The starting design is an 84-residue helical minibinder set against an archaeal protein adenylyltransferase, of which the sequence here may be a single domain.

Target sequence: MSTLEDLDKSKIINLLKTNKDKLKKYYVKQIGIFGSFSRGESTSKSDIDLLIEFEDGKKDYDNYIEVIFFLEKILQRDVDVVTFEALSPYMKSKIIEETHFEKF

Starting design: DIDFFALTAAAKTGAEQAMVARMVEAELNYLRRRHKRGMAMLESGDLGEYTEAEVREMIAETERRQATIKEAYNLIVRIIRANQ

Computed backbone of the complex, before any changes:
Amino acid sequence: MSTLEDLDKSKIINLLKTNKDKLKKYYVKQIGIFGSFSRGESTSKSDIDLLIEFEDGKKDYDNYIEVIFFLEKILQRDVDVVTFEALSPYMKSKIIEETHFEKF
Amino acid sequence: DIDFFALTAAAKTGAEQAMVARMVEAELNYLRRRHKRGMAMLESGDLGEYTEAEVREMIAETERRQATIKEAYNLIVRIIRANQ
């Protein structure tokens, strides 16, 4: 309940760090934070936009869905997960340069 | 309405494949949230202007689309991996 009031980038980072071992079990190599919080369009109900890289060869529907469920559970907020392969080549370098990444 | 398998088959460049993957991921997330909302409506009993039967049909339709999007997701992922 308390995590729903003033979720910010620092709190998200701390929650990801706290849950590092579980994220590694889902084959998550790194997570970047971007999107609605940085666009100036976020509200108290805005979804959290995350960029996720899976270990090579480990990305599939089940792993993608399970990590979303896990992230929504720990962050107490809906998340939108985008993977590196789903970024257009022109946006990829710009987004990566500006994104804070947590590596596992 | 969107035929992700046809889009995948037509996508020849890395940029086109990334665009299809983004579209598949967006649809997957839309369906996941739609399913979550429908289940919450049944659990709470707050159906708004819908009947229970209407909500259950919305959920069933969402589940059918989720089965399709799962296949589309795994296909575009395999194609992108093969081209790396």

All structures and binding effects described here come from computation, and none is an experimental result.

The binder sits on the target mainly through its second and third helices. Along helix 2, binder Glu25, Leu28 and Asn29 surround target Tyr64, while binder Arg32, Arg33 and Lys36 pair with acidic target side chains. Along helix 3, binder Lys70, Tyr73, Asn74, Val77 and Arg81 follow the target from Gly57, in a loop, into the helix bearing Tyr61 and Tyr64. Each step makes one mutation in the parent sequence, meaning the best design so far, and is judged against it.

## Step 1: p.Glu25Val

Predicted binding is reduced by p.Glu25Val in helix 2. The glutamate forms a salt bridge with target Lys59, rests against Tyr64 and Thr83, and hydrogen-bonds to the side chain and backbone of Thr83. Valine, short and nonpolar, only grazes target Tyr64 and Val81. Hydrogen bonds from binder Asn29 and Arg81 also disappear, so lost polar contacts are the likely cost.

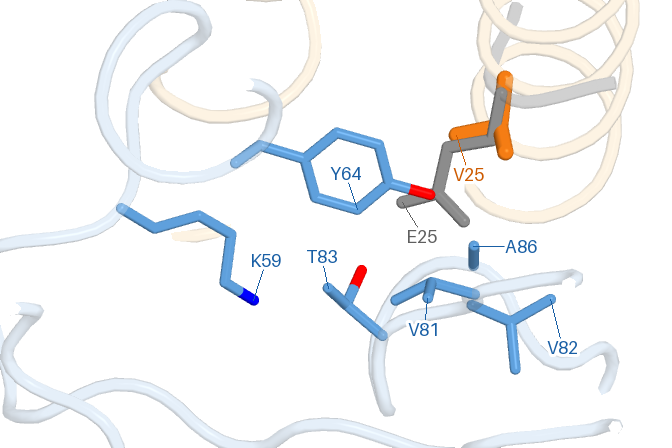
Close-up of p.Glu25Val, with the old side chain gray, the new one orange, and target residues including Lys59, Tyr64 and Thr83 blue. Dashes in these pictures mark polar contacts in a single prediction; the discussion ignores those that don't recur across predictions.

## Step 2: p.Tyr73Ile

In helix 3, p.Tyr73Ile is predicted to be severely damaging. The tyrosine ring lies against target Lys59, Asp60, Tyr61 and Tyr64. Isoleucine keeps the target tyrosines but misses the loop residues, suggesting that a smaller, branched side chain cannot span this surface. New packing between binder Arg32 and target Ile65 does not compensate.

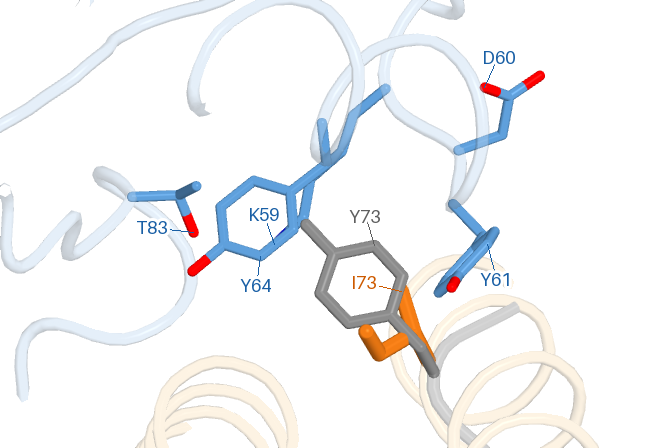
The p.Tyr73Ile mutation beside target Lys59, Asp60, Tyr61 and Tyr64.

## Step 3: p.Tyr73Lys

The p.Tyr73Lys variant ranks far worse. It cannot be placed reliably on the target, so its contacts are unknown. A flexible, charged chain is probably a poor substitute for a flat ring against target Tyr61 and Tyr64.

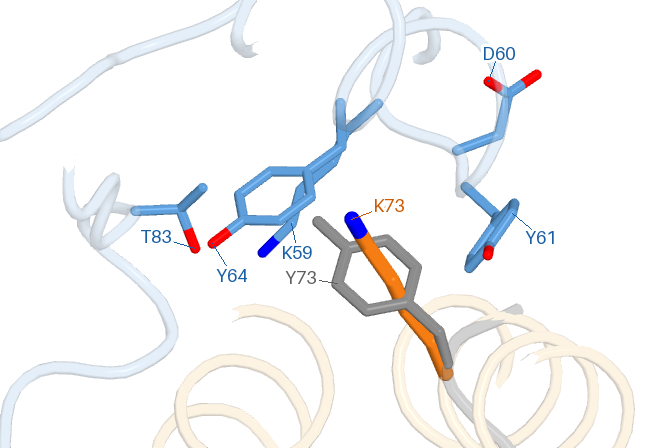
The p.Tyr73Lys variant laid onto the parent's pose, near target Lys59, Asp60, Tyr61 and Tyr64.

## Step 4: p.Tyr73Glu

With p.Tyr73Glu, predicted affinity is much lower. Glutamate could in principle pair with target Lys59, but no dependable binding arrangement emerges. Since nonpolar, positive and negative replacements all fare badly, the tyrosine's size and aromatic shape seem to be what matters.

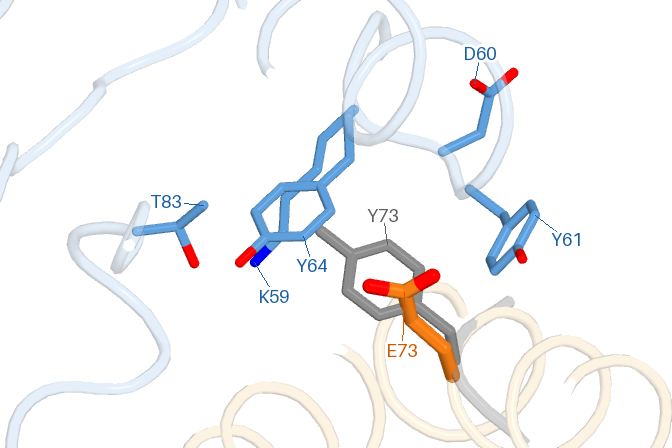
The p.Tyr73Glu variant superimposed on the parent's pose, with target Lys59, Asp60, Tyr61 and Tyr64.

## Step 5: p.Arg32Trp

The helix 2 mutation p.Arg32Trp is predicted to be advantageous. Arginine lies along target Ile68 and Phe69, with a salt bridge to Glu72 and a hydrogen bond to the Val79 backbone. Tryptophan covers target Ile65, Ile68, Phe69 and Glu72, and hydrogen-bonds to Glu72. Its broad indole ring plausibly suits this largely hydrophobic helix face while still offering the acid a donor.

Elsewhere, binder Ile69 gains contact with target Tyr61, binder Ala15 leaves target Pro89, and binder Glu25 loses its salt bridge to target Lys59. The parent sequence now carries Trp32.

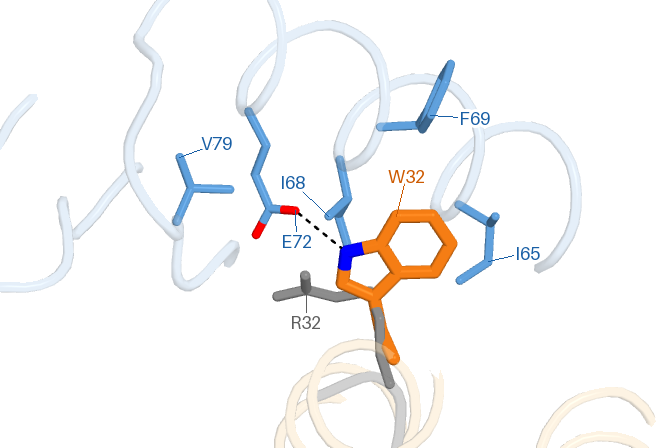
The p.Arg32Trp mutation among target Ile65, Ile68, Phe69, Glu72 and Val79.

## Step 6: p.Glu25Asp

Shortening the acid with p.Glu25Asp is predicted to be very harmful. Aspartate retains the hydrogen bonds to target Thr83 and the contact with Tyr64, but no longer packs against Thr83, and binder Ile69 parts from target Tyr61. These modest changes do not fully explain so large a penalty, although glutamate's extra reach may allow better geometry.

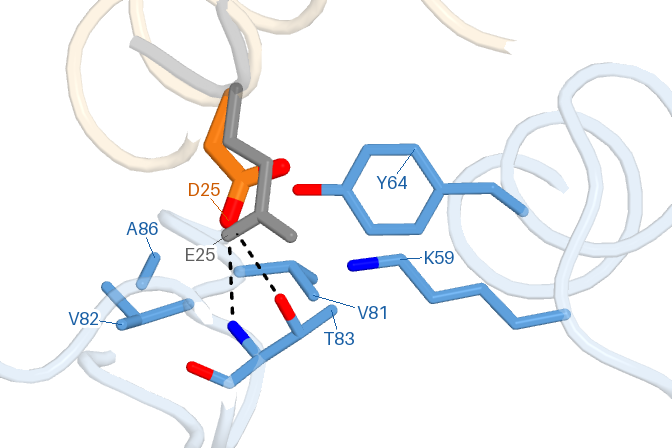
View of p.Glu25Asp with target Lys59, Tyr64 and Thr83.

## Step 7: p.Glu25Phe

Predicted binding is sharply reduced by p.Glu25Phe, and the variant's position on the target is uncertain. A phenyl ring cannot reproduce the hydrogen bonds to target Thr83. Together with valine and aspartate, it suggests that this site needs both glutamate's polar tip and its length.

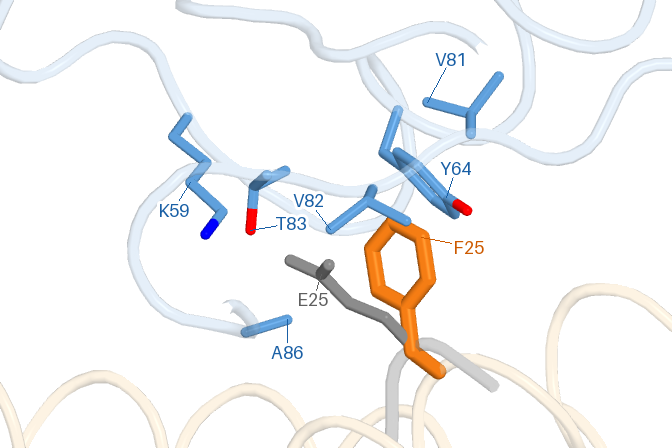
The p.Glu25Phe mutation near target Tyr64, Val81 and Thr83.

## Step 8: p.Asn74Ile

On helix 3, p.Asn74Ile ranks far worse than the parent sequence. Asparagine hydrogen-bonds to the backbone of target Tyr61, whereas isoleucine has no polar side-chain group and finds no lasting contact. Binder Asn29, Ile69 and Lys70 also lose their respective links to target Val81, Tyr61 and Asp62. Salt bridges gained by binder Glu25 and Arg33 do not offset this, so the asparagine may help seat the helix.

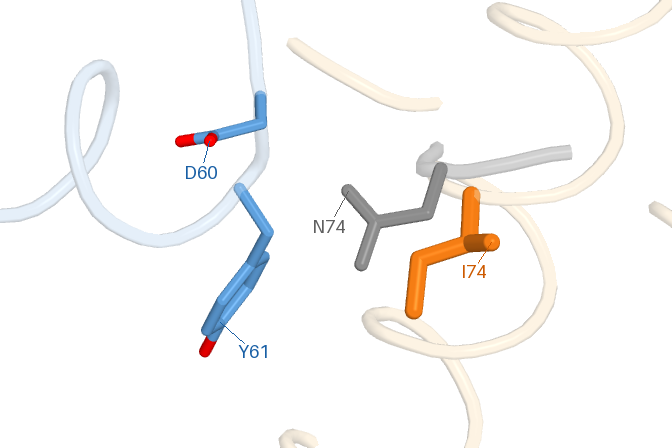
Close-up of p.Asn74Ile beside target Asp60 and Tyr61.

## Step 9: p.Asn74Lys

The p.Asn74Lys mutation is predicted to be highly damaging. Although target Asp60 offers a nearby negative charge, the variant yields no trustworthy complex. The backbone of target Tyr61 probably calls for a compact hydrogen-bonding partner, which neither lysine nor isoleucine provides.

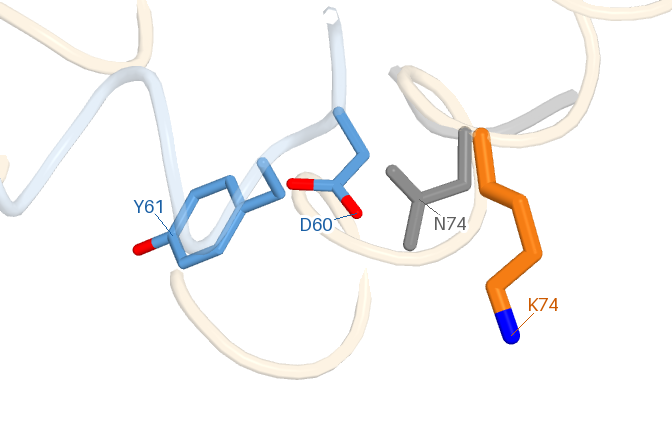
The p.Asn74Lys variant overlaid on the parent's pose, with target Asp60 and Tyr61.

## Step 10: p.Thr8Ile

Predicted binding is essentially unchanged by p.Thr8Ile. Neither residue makes a persistent target contact from this helix 1 position, which likely explains why losing the hydroxyl matters little. The parent sequence keeps Thr8.

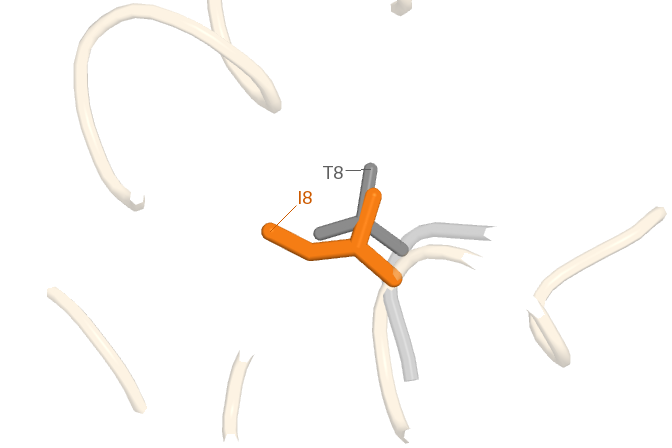
The p.Thr8Ile mutation, with no target residue near enough to be drawn.

## Step 11: p.Lys70Asp

Reversing a helix 3 charge with p.Lys70Asp gives much lower predicted affinity. Lysine leans on target Tyr61 and forms a salt bridge with Asp62. The variant has no reliable placement, but aspartate would be expected to offer less packing surface and to repel that target acid.

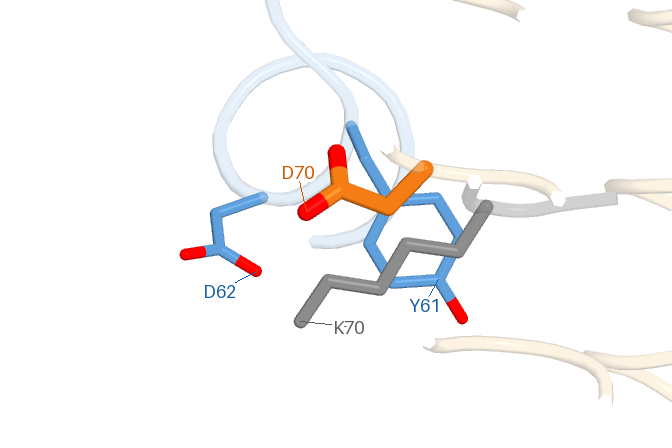
View of p.Lys70Asp with target Tyr61 and Asp62.

## Step 12: p.Trp32Thr

The p.Trp32Thr variant ranks worse. Threonine still touches target Ile65 and Phe69 but gives up Ile68 and Glu72, including the hydrogen bond, and binder Ile69 loses target Tyr61. Binder Glu25 and Arg33 gain salt bridges to target Lys59 and Asp78 without making up the difference. Broad coverage again appears to be the advantage of Trp32, which stays.

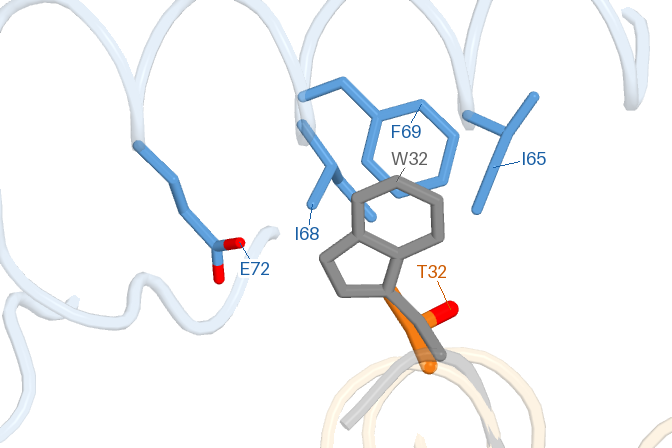
The p.Trp32Thr mutation facing target Ile65, Ile68, Phe69 and Glu72.

## Step 13: p.Arg22Gly

Removing a helix 2 side chain with p.Arg22Gly is predicted to be helpful. Arginine rests against target Val82 and Ala86, while glycine only brushes Ala86, and binder Glu25 now packs against that alanine. Glycine usually destabilizes helices, but less bulk here may let the helix settle more snugly; the contacts alone do not establish the cause. Gly22 joins Trp32 in the parent sequence.

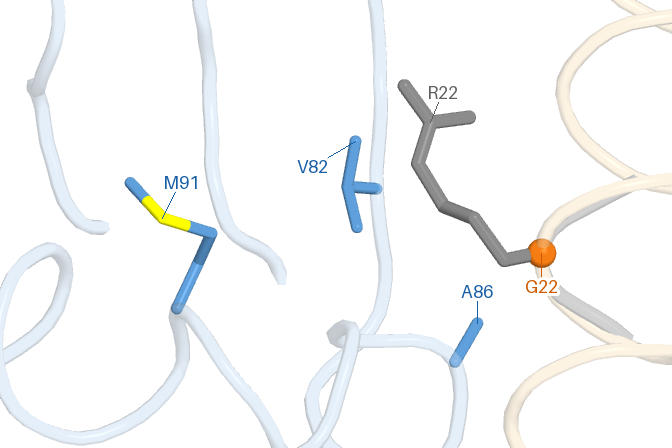
Close-up of p.Arg22Gly with target Val82, Ala86 and Met91.

## Step 14: p.Leu28Lys

In helix 2, p.Leu28Lys is predicted to be strongly harmful. Leucine nestles among target Tyr61, Tyr64 and Ile65, and with lysine the modelled complex becomes uncertain. The likely difficulty is burying a charge in this hydrophobic patch.

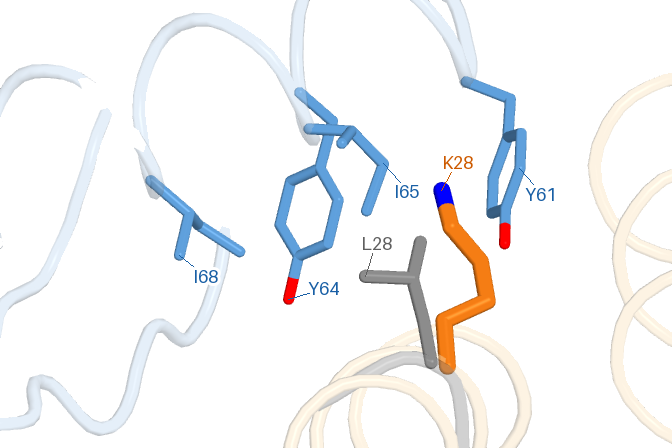
The p.Leu28Lys mutation among target Tyr61, Tyr64, Ile65 and Ile68.

## Step 15: p.Tyr73Glu

Repeated in the current parent sequence, p.Tyr73Glu ranks far worse. The ring that spans target Lys59, Asp60, Tyr61 and Tyr64 is gone, and again no credible arrangement results. Binder Gly22 and Trp32 evidently do not make it dispensable.

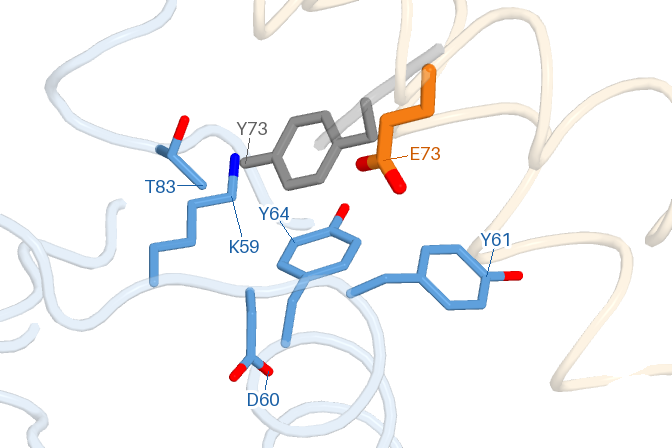
View of p.Tyr73Glu beside target Lys59, Asp60, Tyr61 and Tyr64.

## Step 16: p.Ile80Ala

Near the end of helix 3, p.Ile80Ala is predicted to be tolerated, with no clear gain or loss. Alanine drops the isoleucine's contact with target Glu85, while binder Ala15 regains target Pro89. The lost packing may be minor, or balanced by that gain. The parent sequence retains Ile80.

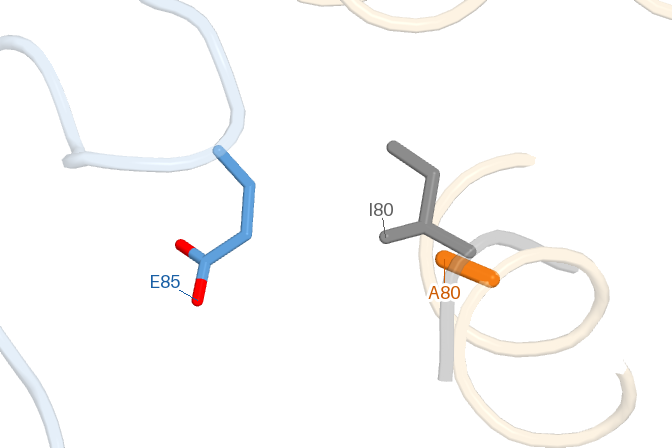
The p.Ile80Ala mutation next to target Glu85.

## Step 17: p.Arg81Glu

The charge reversal p.Arg81Glu leaves predicted binding about unchanged. Arginine lies against target Gly57 without forming a salt bridge, and glutamate skims target Gly57 and Lys59. Charge seems to matter little at this end of helix 3, and the mutation is not carried forward.

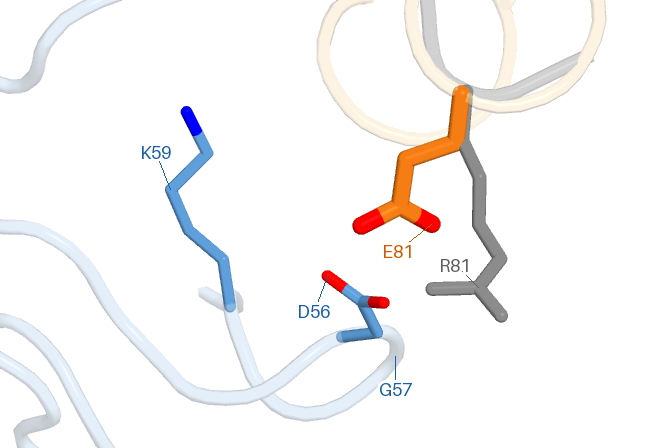
Close-up of p.Arg81Glu with target Asp56, Gly57 and Lys59.

## The final design

The best design is the one from step 13, combining p.Arg22Gly and p.Arg32Trp. It ranks far better than the start, and its interface is predicted with confidence.

Final sequence: DIDFFALTAAAKTGAEQAMVAGMVEAELNYLWRRHKRGMAMLESGDLGEYTEAEVREMIAETERRQATIKEAYNLIVRIIRANQ

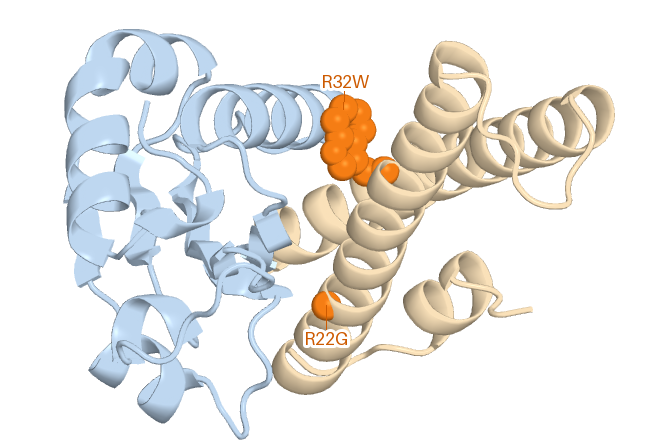
The whole final complex, with the target pale blue, the binder pale orange, and the side chains that differ from the start as orange spheres.

## What the predictions favor

The predictions favor a binder that covers the target's hydrophobic helix face, from Tyr61 to Phe69, with well-fitted side chains. On the binder, that means leucine at 28, tyrosine at 73 to reach the adjoining loop, and tryptophan at 32 to combine broad packing with a hydrogen bond to target Glu72.

Around this patch, they favor polar residues of particular length and charge: binder Glu25 for target Thr83, binder Asn74 for the target Tyr61 backbone, and binder Lys70 for target Asp62. Glycine is preferred to arginine at binder position 22, while positions 8, 80 and 81 each accept the one substitution tried.

The binder changes to avoid are a charge in place of Leu28 or Tyr73, a small branched residue at 32 or 73, an acid at 70, a shorter or nonpolar residue at 25, and loss of the compact amide at 74.